Fitting an antibody to the helices of S100-G

A phenylalanine in the final helix of mammalian S100-G, a small calcium-binding protein, sits among leucines in a greasy patch bordered by lysines. Our antibody Fv meets this patch with its light chain, while its heavy chain faces a more polar stretch nearby. All structures and outcomes here are computed, and none comes from an experiment.

The target: MSAKKSPEEMKSIFQKYAAKEGDPNQLSKEELKLLIQSEFPSLLKASSTLDNLFKELDKNGDGEVSYEEFEVFFKKLSQ

The starting design: VH: QVQLQQPGAELVKPGASVKLSCKASGYTSTDDIVHWVKQRPGHGLEWIGEILLEDGETNYNEKIQKKATLTADKSSSTAFMQLSSLTSEDSAVYYCARDNYGAHQEVWGAGTTVTVSS VL: DILLTQSPAILSVSPGERVSFSCRASQSVNMFLHWYQQRTNGSPRLLIKYADWLESGIPSRFSGSGSGTDFTLSINSVESEDIANYYCQQVLSPPYTFGSGTKLEIK

The two are predicted to dock like this:
């Protein structure tokens, strides 16, 4: 039985990957890629799909993804 | 606003090659990805492949006989698809579509109708 | 290959009615499904991305739902300019296959 992730668990996962470098409240493209590969290992195999997803999440175009942007996406992936 | 220009029509003989262009105008980004799609009457839409403009990296539909070679010129914001060894089965409309990062939208060209006839 | 099955091939509705288009994937594509509109002699136009995200500039009468293998595109009040073919596309893994399409007719 798979458990849905709480807001606290989602924040913890975000912070685990965002804290590797730079602002701990932002994910770079490389950090998001690592997060998805580690947390959803069989889901995204195509580089272009991940590139497009990052661009969609990066609404202000600054090259980083905030927790707010990430949360909406993560909920969709986790169902 | 971004627009994609494609030639309207190409008439070619069997066995020949053709190089189709897809030129963007308006705001663009080298991070854009260009997709190519084939549409034959009665056969629906078929994804051919994609090219990343920044570095020219390509992915092709491996289920299709190698007919297409994708290239790009990022300085002119133009993507190209060369189709080789043409047969009547290659007669179709060929669309390009561009994921425009700066505008956060996907844009399609009007398509090039390729007719292969002897 | 991930096969996308759209049925029925033709939907015929009156103006102002709600219509729903069905797309079924042969295996899970999670949220990675797009919907397109193609009018006669026109290019495909992206309507919905990632199952339920409305593309910029698309009227709010269009919506998407579903996840995994079963997906729905809906128009809550059909207008005459909605006469077109509608296609789903999976964007999870290459080749990024399209469904066979559903034609919308207004009676």
């Amino acid at each position: 039985m798979s458990a849905k992730k709480s807001p606290e668990e989602m924040k913890s996962i975000f912070q685990k990957y965002a804290a590797k470098e730079g602002d701990p409240n932002q994910l770079s493209k490389e950090e998001l890629k690592l997060l998805i590969q580690s947390e959803f290992p069989s889901l995204l195999k195509a580089s272009s799909t991940l590139d497009n997803l990052f661009k969609e999440l990066d609404k202000n175009g600054d090259g980083e993804v905030s927790y707010e942007e990430f949360e909406v996406f993560f909920k969709k992936l986790s169902q | 606003q971004v627009q994609l220009q494609q030639p309207g029509a190409e008439l070619v003989k069997p066995g020949a090659s053709v190089k189709l262009s897809c030129k963007a105008s308006g705001y663009t980004s080298t991070d854009d990805i260009v997709h190519w799609v084939k549409q034959r009457p009665g056969h629906g839409l078929e994804w051919i492949g994609e090219i990343l403009l920044e570095d020219g990296e390509t992915n092709y539909n491996e289920k299709i006989q190698k007919k297409a070679t994708l290239t790009a010129d990022k300085s002119s914001s133009t993507a190209f698809m060369q189709l080789s060894s043409l047969t009547s089965e290659d007669s179709a409309v060929y669309y390009c579509a561009r994921d425009n990062y700066g505008a956060h939208q996907e844009v399609w060209g009007a398509g090039t109708t390729v007719t292969v006839s002897s | 290959d991930i096969l996308l099955t759209q049925s029925p091939a033709i939907l015929s509705v009156s103006p102002g009615e709600r219509v729903s288009f069905s797309c079924r994937a042969s295996q899970s594509v999670n949220m990675f499904l797009h919907w397109y509109q193609q009018r006669t002699n026109g290019s495909p136009r992206l309507l919905i991305k990632y199952a339920d995200w409305l593309e910029s500039g698309i009227p709010s009468r269009f919506s998407g739902s579903g996840s995994g293998t079963d997906f729905t595109l809906s128009i809550n009040s059909v207008e005459s300019e909605d006469i077109a073919n509608y296609y789903c596309q999976q964007v999870l893994s290459p080749p990024y296959t399209f469904g066979s399409g559903t034609k919308l007719e207004i009676k």

Numbering runs sequentially along each chain. Binder residues are marked heavy or light, and unmarked ones belong to the target. Each step is compared with the reference, the best design so far.

We begin with light N30T in CDR-L1, where the asparagine rests against L43. Grafting it onto the reference loosens the predicted grip, so it is dropped. The model cannot place this variant with confidence, which leaves no contacts to explain why.

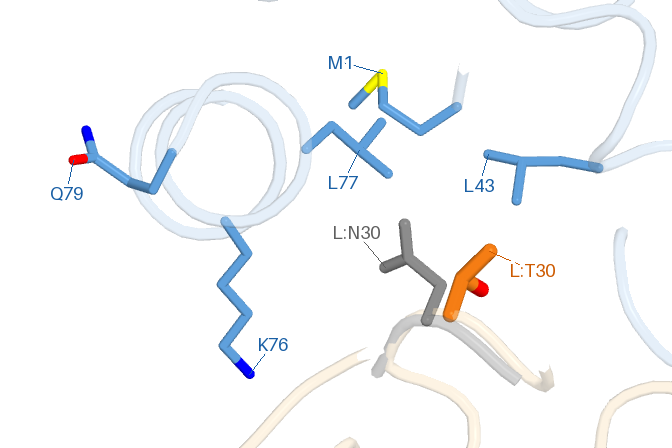
Light N30T near L43 and L77, with the old side chain gray, the new one orange and target residues blue. In every panel, a dashed line is a polar contact in that particular model; the description keeps to bonds found in a majority of the models.

Heavy Y101D replaces a CDR-H3 tyrosine that lies against K55 and hydrogen-bonds to D58. Against the reference, predicted binding is about equivalent. The aspartate only grazes K55, suggesting that the tyrosine's contacts count for little. The reference stays.

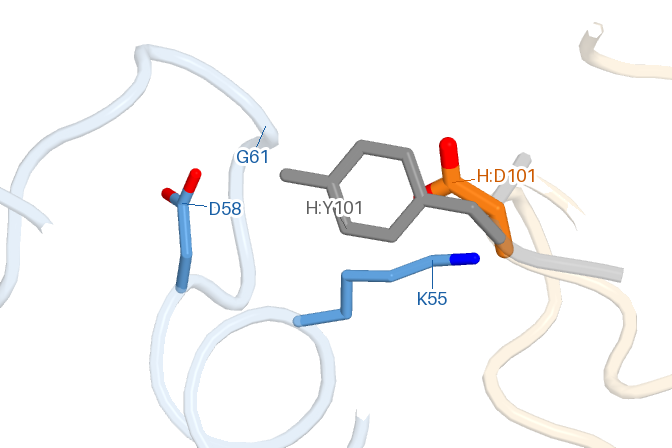
Heavy Y101D with K55 and D58.

Heavy D31N/light V91T alters residues that make backbone hydrogen bonds to K55 and T49, respectively. The takeaway is that modelled binding holds steady, and neither is kept. Heavy N31 loses steady contact, while light T91 retains its bond, as a backbone interaction can when the side chain changes.

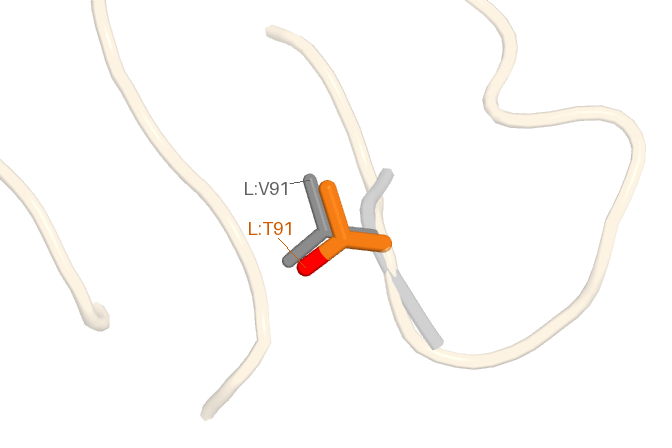
Light V91T, with no target residue close enough to draw.

Heavy D99N changes a CDR-H3 aspartate that just brushes N52. It yields a binder predicted to grip more firmly, which becomes the reference. The asparagine hydrogen-bonds to N52, and light Y50 gains contact with L53. An amide can both donate and accept hydrogen bonds, and it may also suit the neighborhood of acidic E56 better than a negative charge does.

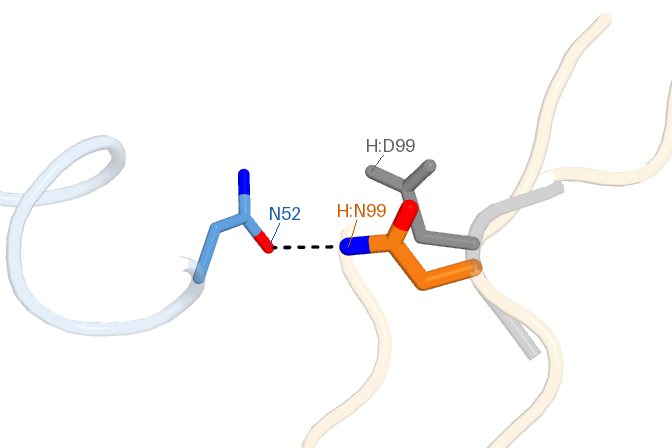
Heavy D99N beside N52.

In heavy E50L/H104Y, the glutamate hydrogen-bonds to S48, and the histidine lies against K59 and bonds to the backbone of K55 and D58. Adding the pair should make binding weaker, so it is discarded. The leucine hardly reaches S48, the tyrosine settles against E56, and heavy N99 loses N52. Lost hydrogen bonds are a plausible cause, though neither replacement can be singled out.

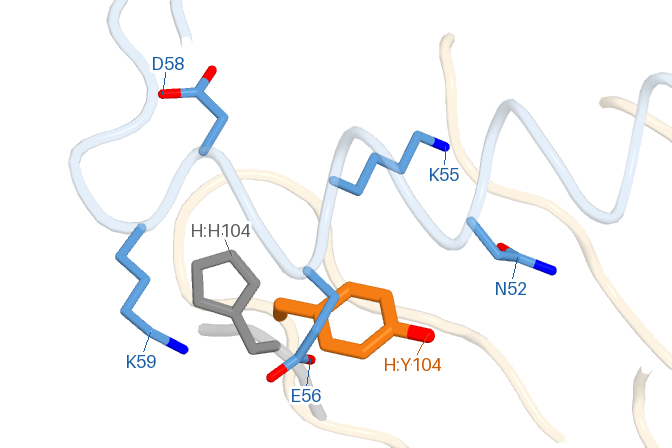
Heavy H104Y with K55, E56, D58 and K59.

Heavy H35N/light P94Y replaces residues that only skim N52 and K45, respectively. Grafting both onto the reference improves the predicted grip, and they carry forward. Heavy N35 has no steady contact, but light Y94 lies against A46 and hydrogen-bonds to S48 and its backbone. Light L92 also gains backbone bonds with K45 and A46. A closer fit of CDR-L3 to this target loop may be responsible, although the heavy replacement could contribute.

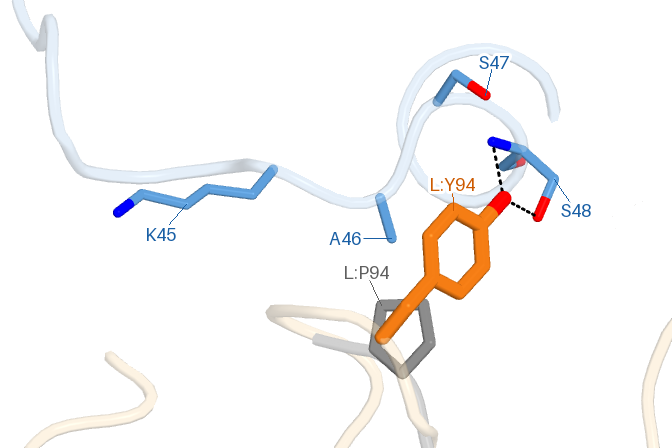
Light P94Y beside K45, A46 and S48.

Light L92V/Y94G changes that same tyrosine, along with a leucine that touches L43 and L44 and makes those backbone bonds. Compared with the reference, the prediction is roughly equal, and the pair is set aside. The glycine has no steady contact, the valine keeps L44 and the K45 bond, and light F32 regains L43. Either the tyrosine matters less than its contacts suggest, or the smaller residue at light 92 compensates.

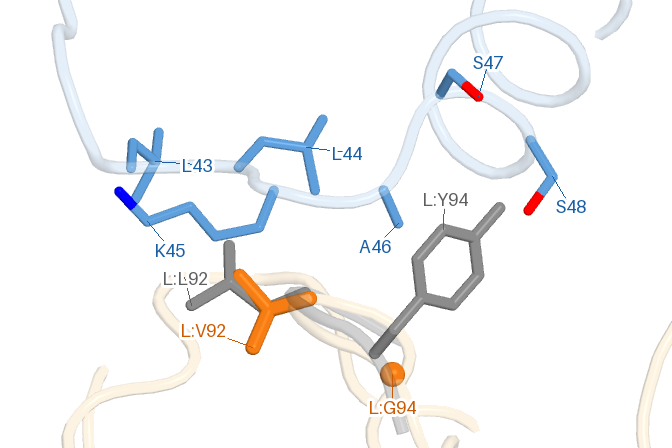
Light L92V/Y94G along the target from L43 to S48.

Heavy N99Y/Y101W enlarges an asparagine that now barely reaches N52 and the tyrosine resting on K55. Here computed binding holds steady, leaving the reference in place. Heavy Y99 hydrogen-bonds to E56, heavy W101 still lies on K55, and heavy D32 forms a salt bridge with K55. These gains may be offset as heavy H104 loses its K55 bond and light F32 leaves L53.

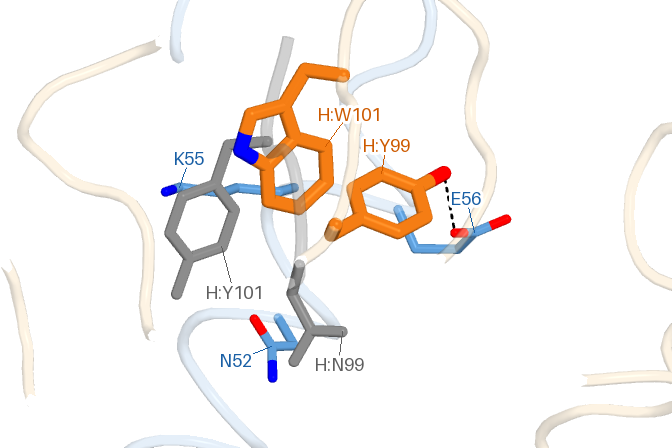
Heavy N99Y/Y101W near N52, K55 and E56, with the old binder laid onto the new pose.

Light M31Y/S93D replaces a methionine lying against F73 and K76 and a serine at the fringe of K45 and A46. The resulting binder is expected to hold on more firmly and becomes the reference. The tyrosine covers F73, K76 and L77, light F32 and light Y50 both reach F73, and the aspartate rests against K45. Aromatic rings gathering on a greasy patch and an acid beside a lysine both make chemical sense, so the credit cannot be divided.

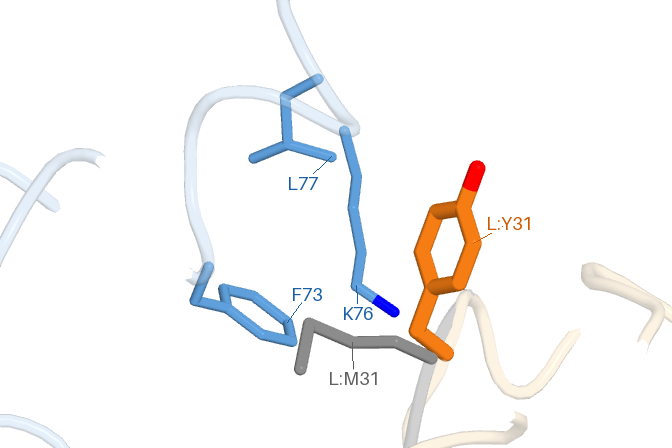
Light M31Y with F73, K76 and L77.

Heavy H104K replaces a histidine that now lies on K59 and hydrogen-bonds to the backbone of K55, D58 and K59. Adding it should weaken binding, and the histidine stays. The lysine makes none of those bonds and only grazes K59, so losing them probably accounts for the decline.

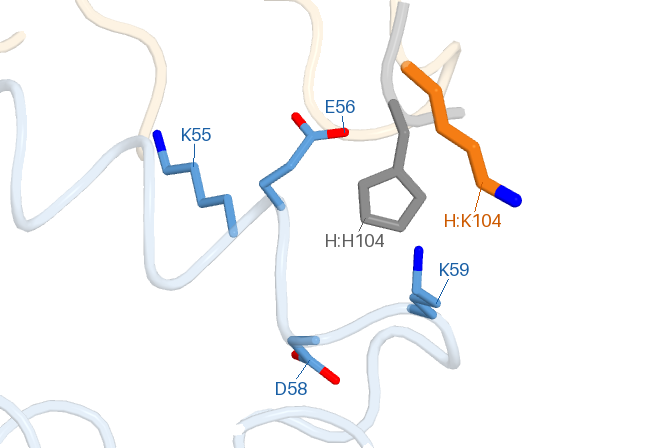
Heavy H104K with K55, D58 and K59.

Light Y50M changes a CDR-L2 tyrosine that spans L53, E56 and F73, with a backbone hydrogen bond to K76. Grafting it in loosens the modelled grip, and it is dropped. Methionine keeps F73 and the backbone bond but misses L53 and E56, while light Y31 loses F73 and light F32 loses L53. The broad ring seems to bridge the two helices and support its neighbors in a way a flexible chain cannot.

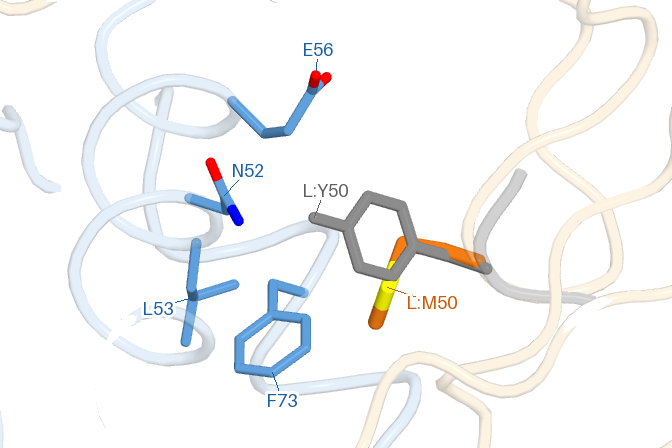
Light Y50M with L53, E56 and F73.

Heavy D32A/light N30V replaces an aspartate at the edge of K55 and the asparagine against L43. Relative to the reference, predicted binding is weaker, so neither stays. The alanine has no steady contact, while the valine still touches L43. Removing an acid near a lysine could hurt, but both variants with a branched residue at light 30 have now fared worse, hinting that asparagine suits that position.

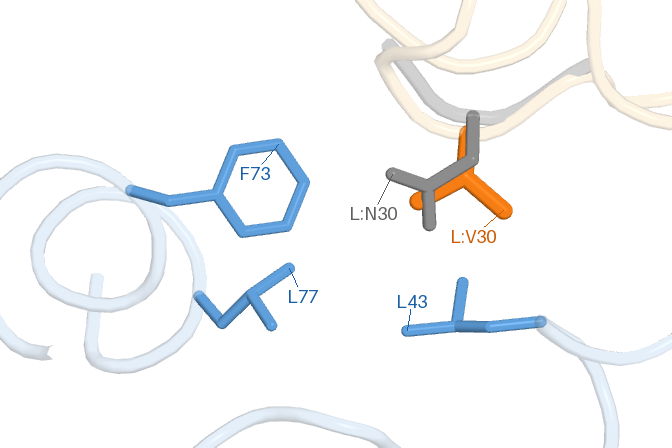
Light N30V with L43, F73 and L77.

Light L92A trims a leucine that touches L43 and K45 and makes backbone bonds to A46 and T49. The takeaway is that predicted binding improves, giving a new reference. The alanine pairs its backbone with K45 and A46, light N30 bonds to the backbone of S42 and L43, and heavy D31 settles against K55. Less bulk probably lets the light loops seat more closely, even though heavy H104 loses its hold on K55 and K59.

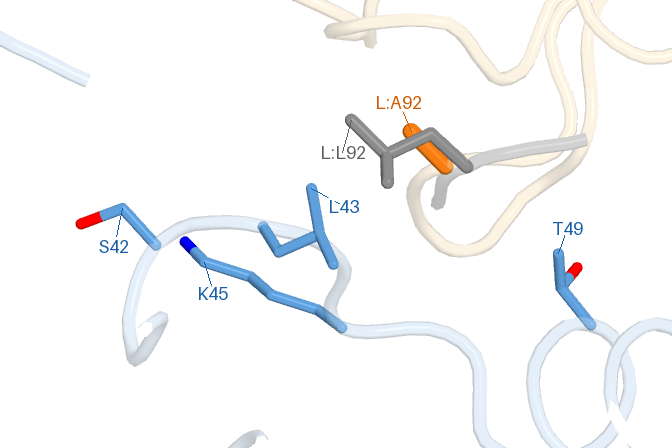
Light L92A near S42, L43, K45 and T49.

Heavy N59Q/Y101L changes a CDR-H2 asparagine that brushes S48 and the tyrosine on K55. It yields a binder modelled to grip about as firmly, and is not adopted. The glutamine makes no steady contact and the leucine hardly touches K55, again suggesting that heavy 101 is tolerant.

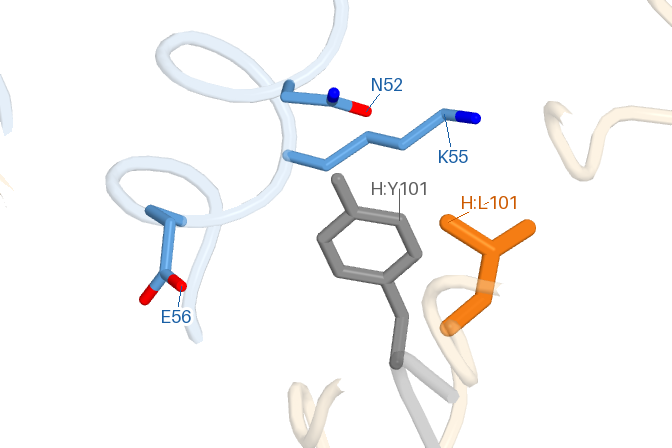
Heavy Y101L with N52, K55 and E56.

Light L54R replaces a CDR-L2 leucine with no steady target contact. Adding it should make little difference to binding, and the reference stands. The arginine makes no steady contact either, so its charge presumably has little to act on.

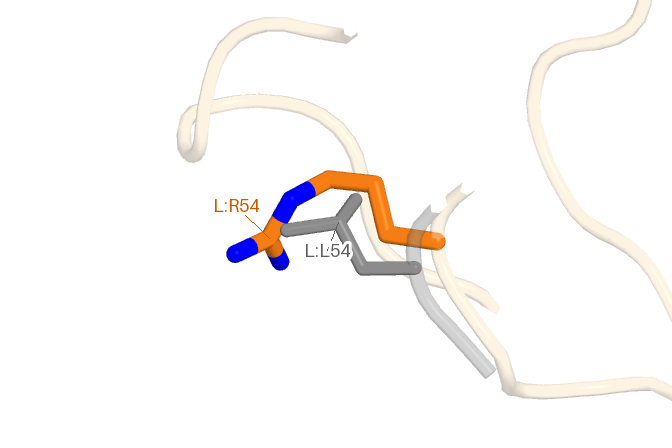
Light L54R, with no target residue close enough to draw.

Heavy H104K comes up again, now in a reference where the histidine has no steady contact. Grafting it in leaves the predicted grip essentially unchanged, and it is not kept. The lysine also stays clear of the target. The earlier penalty evidently depended on contacts that this pose no longer makes.

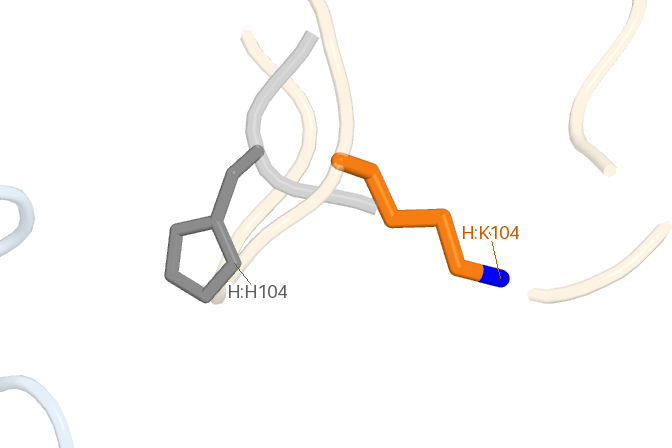
Heavy H104K, with no target residue close enough to draw.

Light Y31S shrinks the tyrosine that covers F73, K76 and L77 and hydrogen-bonds to the K76 backbone. Against the reference, computed binding is weaker, so the tyrosine remains. Serine misses F73 and only skims K76 and L77, and light W53 slips off V72. This single replacement suggests that covering the patch takes a large side chain.

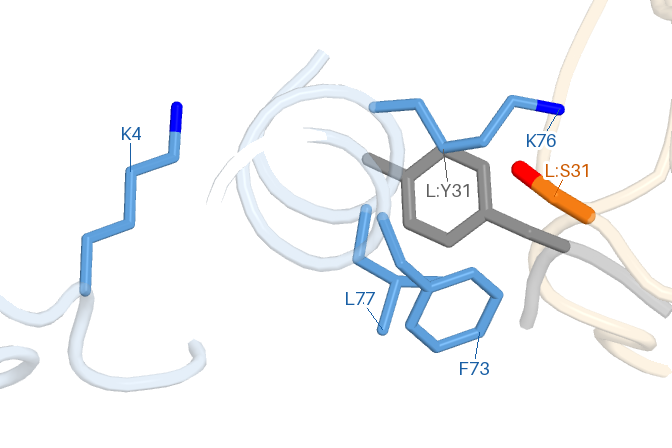
Light Y31S with F73, K76 and L77.

Heavy Y101L/light Y31R replaces the tyrosine on K55 and that same tyrosine over F73, K76 and L77. Here predicted binding deteriorates, and the pair is dropped. The leucine still lies on K55, while the arginine loses F73 and L77 and brings positive charge close to K76. Since heavy Y101L was tolerated in another pairing, the arginine is the likelier cause.

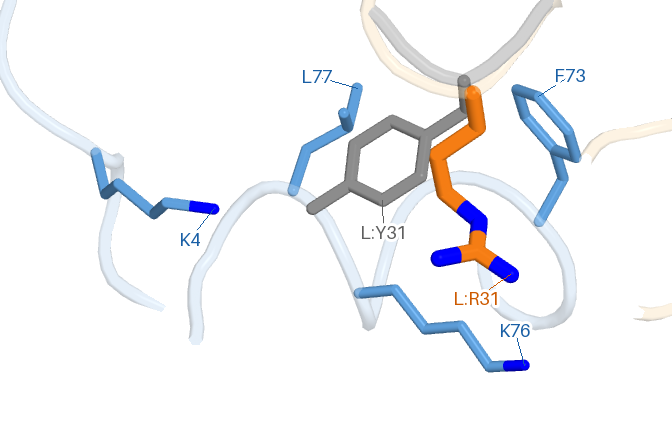
Light Y31R with F73, K76 and L77.

The best design overall carries heavy H35N/D99N and light M31Y/L92A/S93D/P94Y. Its interface is modelled with confidence, and it is predicted to bind far better than the start.

The final design: VH: QVQLQQPGAELVKPGASVKLSCKASGYTSTDDIVNWVKQRPGHGLEWIGEILLEDGETNYNEKIQKKATLTADKSSSTAFMQLSSLTSEDSAVYYCARNNYGAHQEVWGAGTTVTVSS VL: DILLTQSPAILSVSPGERVSFSCRASQSVNYFLHWYQQRTNGSPRLLIKYADWLESGIPSRFSGSGSGTDFTLSINSVESEDIANYYCQQVADYPYTFGSGTKLEIK

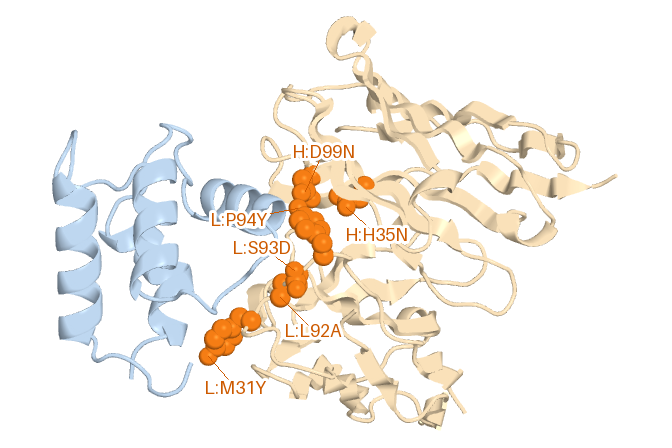
The final complex, target in pale blue and binder in pale orange, with side chains that differ from the start as orange spheres.

For this target, the predictions favor aromatic cover over F73 and the surrounding leucines, supplied by light Y31, F32, Y50 and W53. At the rim, light K49 and light D52 form salt bridges with E56 and K76. The stretch from S42 to T49 suits a close fit rich in hydrogen bonds, with asparagine at light 30, a small residue at light 92, and polar partners for S48 and T49 in heavy E50, light Y96 and, less certainly, light Y94. N52 favors a neutral hydrogen-bonding partner at heavy 99 over an acid, while heavy 101 accepts varied side chains. The predictions discourage a small or positively charged residue at light 31, losing the ring at light 50, branched residues at light 30, and replacing heavy H104 in poses where it bonds to the target's backbone.